Scientist: The target is a tetratricopeptide repeat protein from the PVC group, possibly just one domain of it, and the binder is an antibody Fv.

Target sequence: MTPAELKQSALKDARPPAGLGEAALALWYLKKGDWDKSHAIAQDLHDAHGAWIHGLLHLIEGDLSNARYWFAEAGRPPVKPAQAEALWDEIATVVLA

Starting binder: VH: EVQLLESGPGLVKPSQTLSLTCTVSGGSVSDSDYRWSWIRQHPGKGLEWIGYILGGESTYYNPSLKSRVAMSVDTSKNQFSLTLSSVTAADTAVYYCARAHRRYPGRLIWGQGTLVTVSS VL: DIQMTQSPSSLSASVGDRVTIACRASQSVMGFLNWYQQKPGKAPKLLIYAASKLESGVPSRFSGSGSGTDFTLTISSVRPEDFATYFCQQGFIFPLTFGQGTKVDIK

Where do they meet?

Colleague: On a mostly helical surface, where target Leu30, Trp35, Ile60 and Trp88 lie among charged residues, including Lys31, Asp36, Glu61, Asp63 and Glu85. Numbering is sequential along each chain, with no antibody scheme. Every structure and outcome here is predicted, and none is measured.

Scientist: With the starting design as the reference, what does tyrosine in place of light-chain Phe32 do?

Colleague: Predicted binding is weaker. This CDR-L1 phenylalanine rests against target Leu30, Gly33, Trp35 and Ile60. A hydroxyl may suit that nonpolar patch poorly, though the mutant cannot be placed reliably.

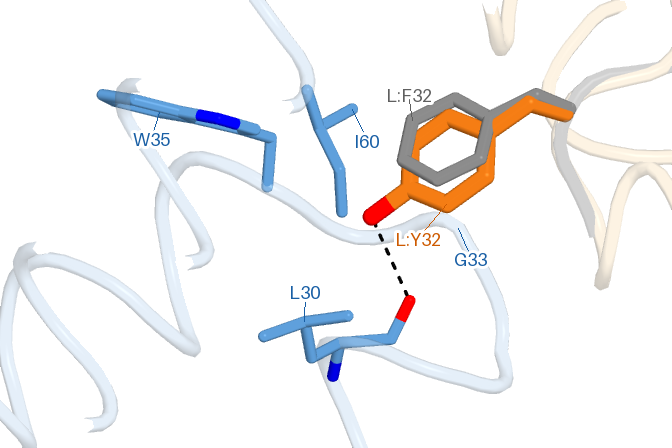
Tyrosine (orange) replaces light-chain Phe32 (gray) beside target Leu30, Gly33, Trp35 and Ile60 (blue). Throughout, dashed lines are the polar contacts of just the one model drawn; the description keeps to bonds found in a majority of the models.

Scientist: And asparagine in place of light-chain Gly31?

Colleague: It ranks lower. The glycine, also in CDR-L1, forms a backbone-to-backbone hydrogen bond with target Lys31. The mutant's position is uncertain, but a side chain could hinder that close approach.

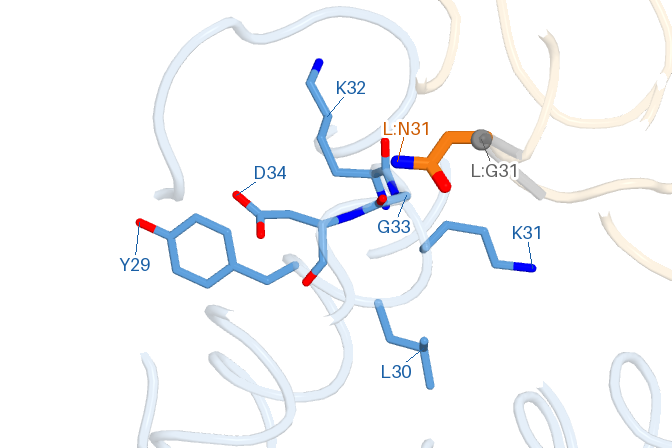
Asparagine replaces light-chain Gly31, overlaid on the reference pose near target Lys31, Lys32 and Gly33.

Scientist: What about lysine in place of heavy-chain Arg103?

Colleague: That mutant is predicted to bind more weakly. The CDR-H3 arginine lies against target Trp35 and forms a salt bridge with Asp36. Lysine yields no dependable structure, but since it keeps the charge, charge alone seems insufficient here.

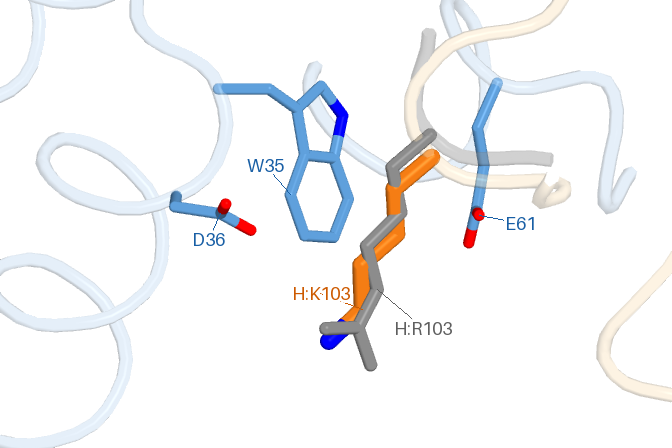
Lysine replaces heavy-chain Arg103 near target Trp35, Asp36 and Glu61.

Scientist: How does tyrosine in place of light-chain Phe92 fare?

Colleague: Predicted binding is stronger, and this becomes the reference. The CDR-L3 phenylalanine touches target Ile60 and Ala84, whereas tyrosine hydrogen-bonds to the backbone and side chain of target Glu85. Finding a polar partner for the hydroxyl probably explains the gain.

Elsewhere, heavy-chain Arg103 gains contact with target Glu61, and heavy-chain Tyr104 a hydrogen bond to target Asp36. Light-chain Ser28 and Met30 lose their packing against target Glu85 and Ile60, respectively.

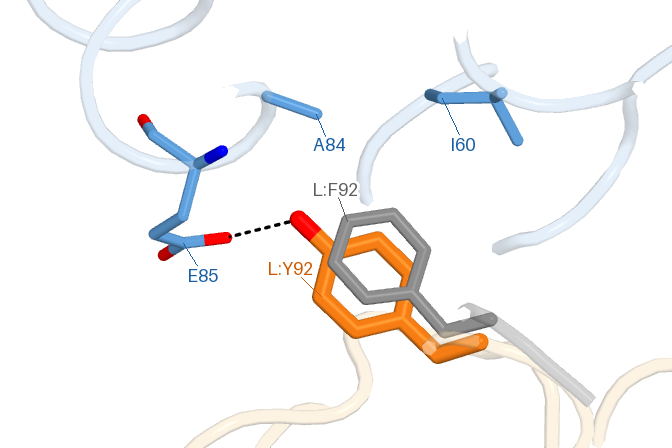
Tyrosine replaces light-chain Phe92 near target Ile60, Ala84 and Glu85.

Scientist: What happens with tryptophan in place of light-chain Met30?

Colleague: It ranks far lower. This CDR-L1 methionine fits against target Lys31, Glu85 and Trp88. A bulky, rigid indole may not fit where a flexible chain does, although the mutant's contacts remain unresolved.

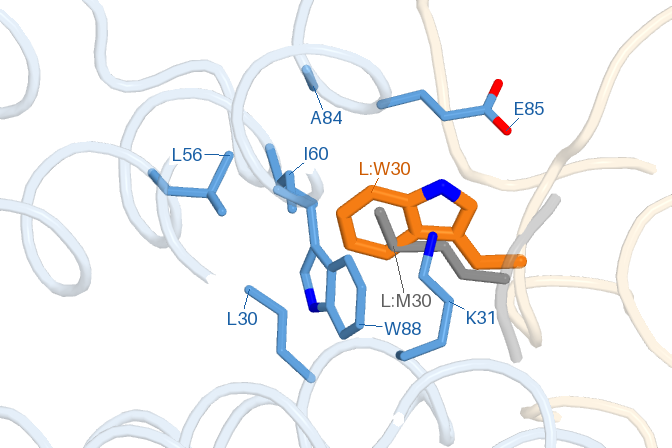
Tryptophan replaces light-chain Met30 among target Lys31, Ile60, Glu85 and Trp88.

Scientist: Suppose histidine in place of heavy-chain Arg103 comes with leucine in place of light-chain Ile93?

Colleague: The mutant is predicted to bind much more tightly, and both replacements enter the reference. Histidine stays against target Trp35, gives up the salt bridge to Asp36 and hydrogen-bonds to Glu61. In CDR-L3, leucine reaches target Pro81 and Ala82, where isoleucine has no lasting contact.

Light-chain Met30 also regains target Ile60, and light-chain Tyr92 meets target Ala84, while heavy-chain Arg102 loses its salt bridge to target Glu61. The new hydrogen bond and added nonpolar contact may both help, but neither replacement can be credited separately.

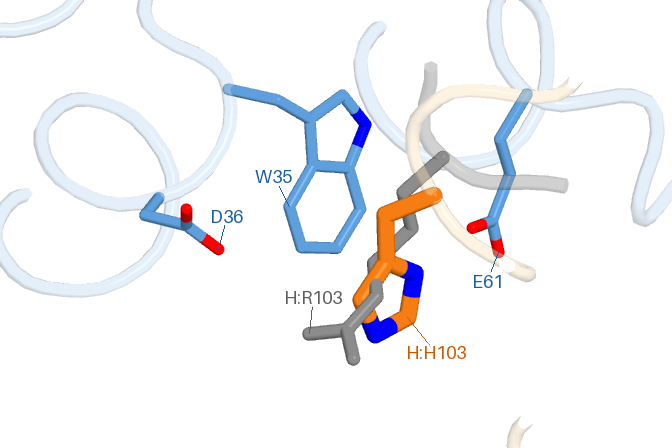
Histidine replaces heavy-chain Arg103 near target Trp35, Asp36 and Glu61.

Scientist: What of glycine in place of heavy-chain Arg35?

Colleague: It ranks higher and is carried forward in the reference. The CDR-H1 arginine hydrogen-bonds to the backbone of target Glu61, while glycine makes no persistent contact. However, heavy-chain Tyr60 in CDR-H2 now settles against target Gly62 and hydrogen-bonds to its backbone. Removing the long side chain may allow that neighbouring loop to fit better.

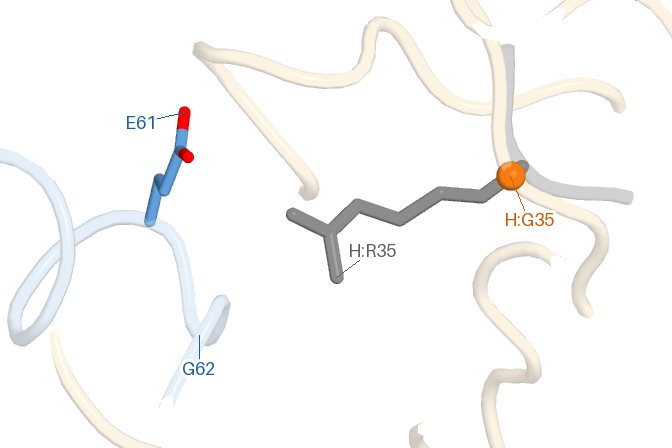
Glycine replaces heavy-chain Arg35 near target Glu61 and Gly62.

Scientist: And aspartate in place of heavy-chain His103, with isoleucine in place of light-chain Phe32?

Colleague: Predicted binding is much weaker, and no trustworthy arrangement emerges. Aspartate might be repelled by target Glu61, histidine's hydrogen-bond partner. Branched isoleucine might cover the patch around target Trp35 and Ile60 less well than a flat ring. Either or both could be responsible.

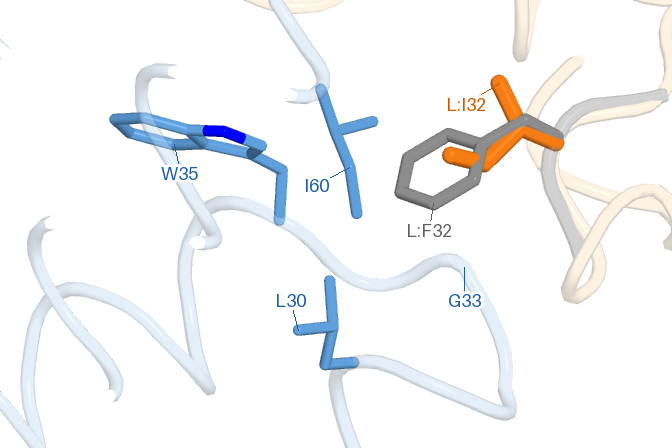
Isoleucine replaces light-chain Phe32, overlaid on the reference pose near target Leu30, Gly33, Trp35 and Ile60.

Scientist: What does leucine in place of light-chain Phe32 do by itself?

Colleague: The mutant ranks far lower. Leucine retains target Gly33 but loses Leu30, Trp35 and Ile60. The backbone bond between light-chain Gly31 and target Lys31 also goes, as does the contact of light-chain Tyr92 with target Ile60. Being hydrophobic appears insufficient, and the ring's shape may help seat its neighbours.

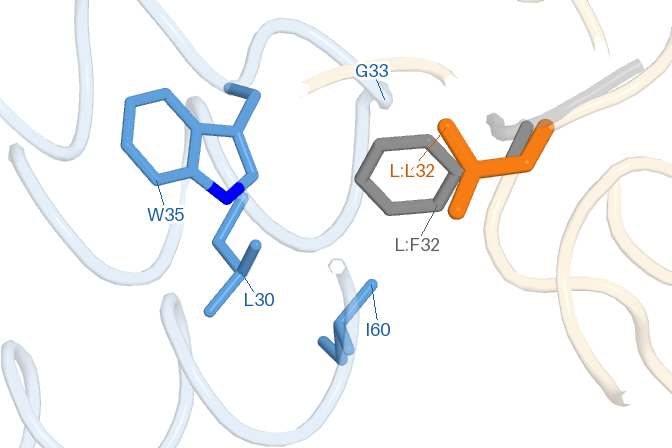
Leucine replaces light-chain Phe32 beside target Leu30, Gly33, Trp35 and Ile60.

Scientist: How about asparagine in place of heavy-chain Tyr104?

Colleague: It is predicted to bind much more weakly. This CDR-H3 tyrosine lies along target Trp35 and Asp36, hydrogen-bonding to their backbones and to the aspartate side chain. Asparagine holds no steady contact, and heavy-chain Pro105 loses touch with target Glu61. Although asparagine can form hydrogen bonds, it probably lacks the necessary reach and surface.

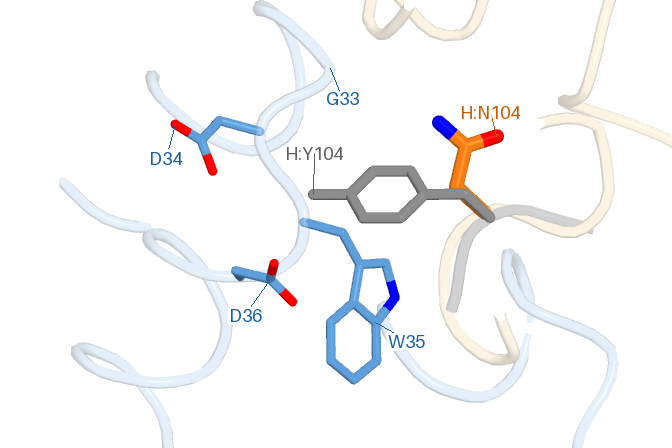
Asparagine replaces heavy-chain Tyr104 near target Trp35 and Asp36.

Scientist: And tyrosine in place of light-chain Met30?

Colleague: Predicted binding is far weaker. In the current reference, methionine nestles among target Leu30, Lys31, Ile60, Glu85 and Trp88. Like tryptophan, tyrosine leaves the complex poorly defined, suggesting that this space accommodates large rings badly.

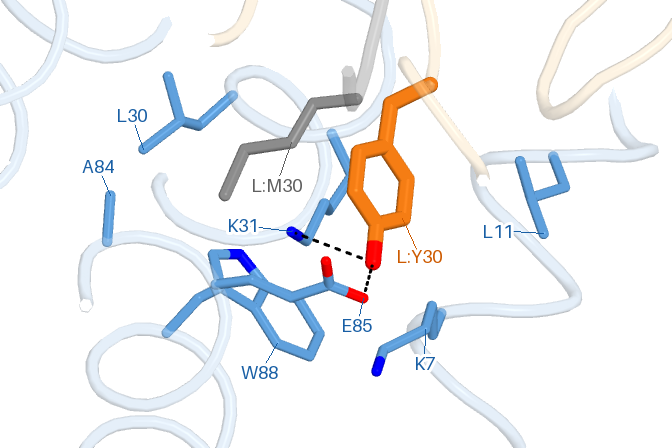
Tyrosine replaces light-chain Met30 among target Leu30, Lys31, Glu85 and Trp88.

Scientist: What comes of arginine in place of heavy-chain Tyr104, plus tyrosine in place of light-chain Phe32?

Colleague: Together they rank far lower. Arginine still touches target Trp35 but loses the old hydrogen bonds and the contact with Asp36. The new light-chain tyrosine keeps target Leu30, Gly33 and Ile60 and bonds to the Leu30 backbone, but loses Trp35.

Heavy-chain Arg102 also loses its salt bridge to target Asp63, heavy-chain Pro105 parts from target Glu61, and light-chain Met30 from target Ile60. Both positions are sensitive to single replacements, so both may contribute.

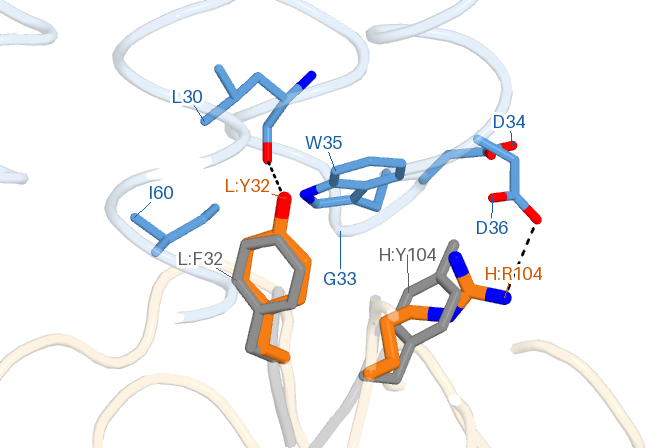
Tyrosine replaces light-chain Phe32 and arginine replaces heavy-chain Tyr104 near target Leu30, Trp35, Asp36 and Ile60.

Scientist: What about tryptophan in place of heavy-chain His103?

Colleague: Much weaker binding is predicted. Tryptophan leans on target Trp35 and Asp36 but lacks histidine's hydrogen bond to Glu61. A compact polar ring seems to suit this position better than extra aromatic surface.

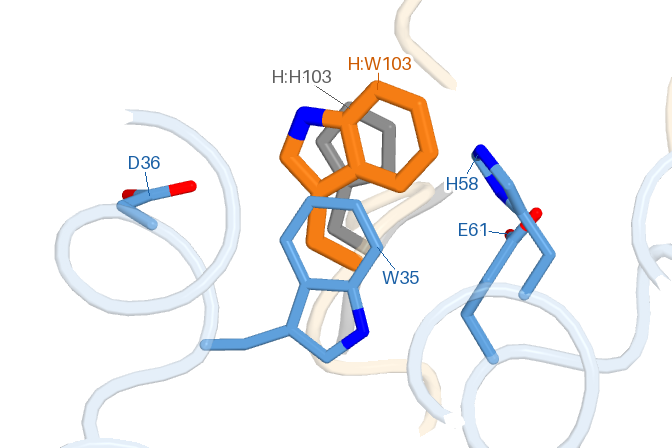
Tryptophan replaces heavy-chain His103 near target Trp35, Asp36, His58 and Glu61.

Scientist: How does leucine in place of light-chain Gly31 compare?

Colleague: It ranks far lower than the reference. With no reliable placement, the fate of the backbone bond to target Lys31 is unknown. Polar asparagine and nonpolar leucine both do worse, which points to limited room or a backbone shape that favors glycine.

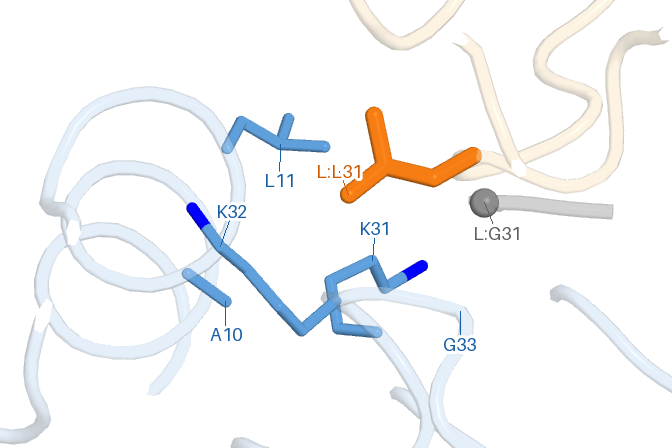
Leucine replaces light-chain Gly31 near target Ala10, Leu11, Lys31 and Lys32.

Scientist: And serine in place of light-chain Met30?

Colleague: The mutant is predicted to bind more weakly. Serine touches and hydrogen-bonds to target Lys31 but gives up Leu30, Ile60, Glu85 and Trp88. Light-chain Ser28 loses its hydrogen bond to target Glu85, and light-chain Phe32 and Tyr92 lose target Leu30 and Ala84, respectively.

New hydrogen bonds link heavy-chain Tyr52 to the target Glu61 backbone and light-chain Tyr92 to target Glu85, while light-chain Phe94 meets target Gly62. These apparently cannot make up for methionine's broad packing.

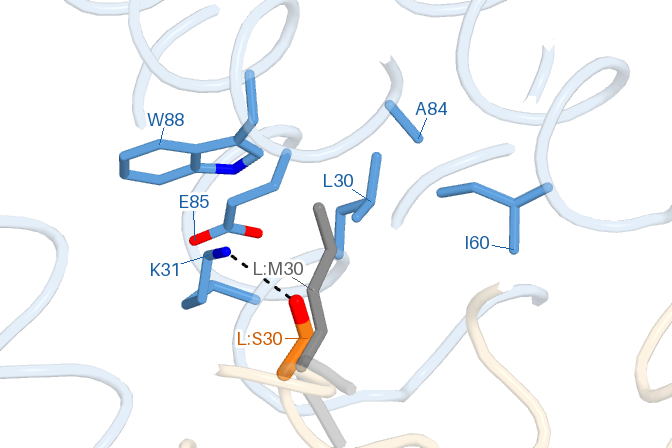
Serine replaces light-chain Met30 among target Leu30, Lys31, Ile60, Glu85 and Trp88.

Scientist: What happens with aspartate in place of heavy-chain Tyr60 and arginine in place of light-chain Tyr92?

Colleague: Predicted binding is much weaker. In the reference, the heavy-chain tyrosine covers target Gly62 and Leu64, the light-chain one covers target Ile60 and Ala84, and each hydrogen-bonds to the target backbone. Charged side chains may substitute poorly on these surfaces, but the mutant's geometry is uncertain and the effects cannot be separated.

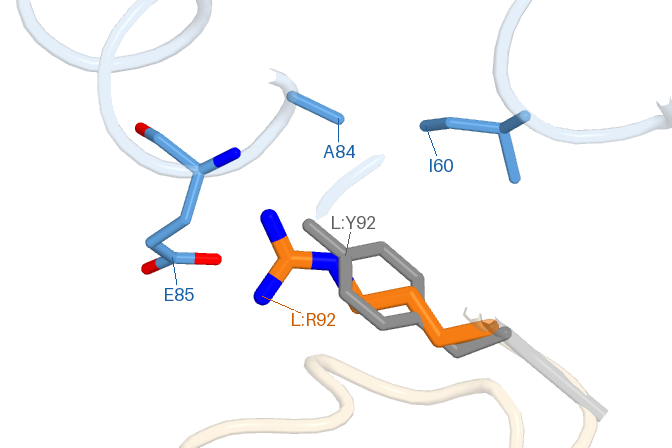
Arginine replaces light-chain Tyr92, overlaid on the reference pose near target Ile60, Ala84 and Glu85.

Scientist: Which design ranks highest overall?

Colleague: The one carrying heavy-chain Gly35 and His103 with light-chain Tyr92 and Leu93. It is predicted to bind much more tightly than the starting design, with a confidently modelled interface.

Its sequence is: VH: EVQLLESGPGLVKPSQTLSLTCTVSGGSVSDSDYGWSWIRQHPGKGLEWIGYILGGESTYYNPSLKSRVAMSVDTSKNQFSLTLSSVTAADTAVYYCARAHRHYPGRLIWGQGTLVTVSS VL: DIQMTQSPSSLSASVGDRVTIACRASQSVMGFLNWYQQKPGKAPKLLIYAASKLESGVPSRFSGSGSGTDFTLTISSVRPEDFATYFCQQGYLFPLTFGQGTKVDIK

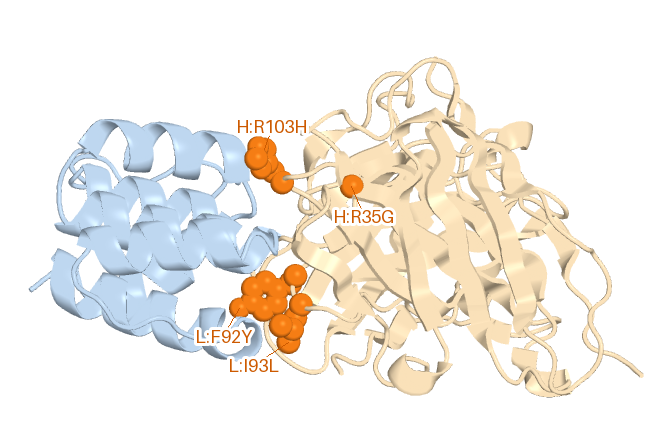
The whole final complex shows the target in pale blue and the binder in pale orange, with side chains that differ from the start as orange spheres.

Scientist: So what does this target want from a binder?

Colleague: In the light chain, the predictions favor a close-fitting CDR-L1: flexible, hydrophobic Met30, tiny Gly31 against the target backbone, and the plain aromatic ring of Phe32. Light-chain Tyr92 adds hydrogen bonding to target Glu85.

In the heavy chain, they favor tyrosines that combine packing with backbone hydrogen bonds, namely Tyr104 at target Trp35 and Asp36, and probably Tyr60 at target Gly62, helped by glycine at heavy-chain position 35. Heavy-chain Arg102 supplies a positive partner for target Asp63. Compact, polar heavy-chain His103 and nonpolar light-chain Leu93 are favored as a pair.

The predictions argue against large rings or serine at light-chain position 30, side chains at 31, and aliphatic residues or tyrosine at 32. They also disfavor lysine or tryptophan at heavy-chain position 103, losing the ring at 104, and putting charges at heavy-chain 60 and light-chain 92 together. Although the site is rich in acidic residues, shape and well-placed hydrogen bonds appear to matter more than added positive charge.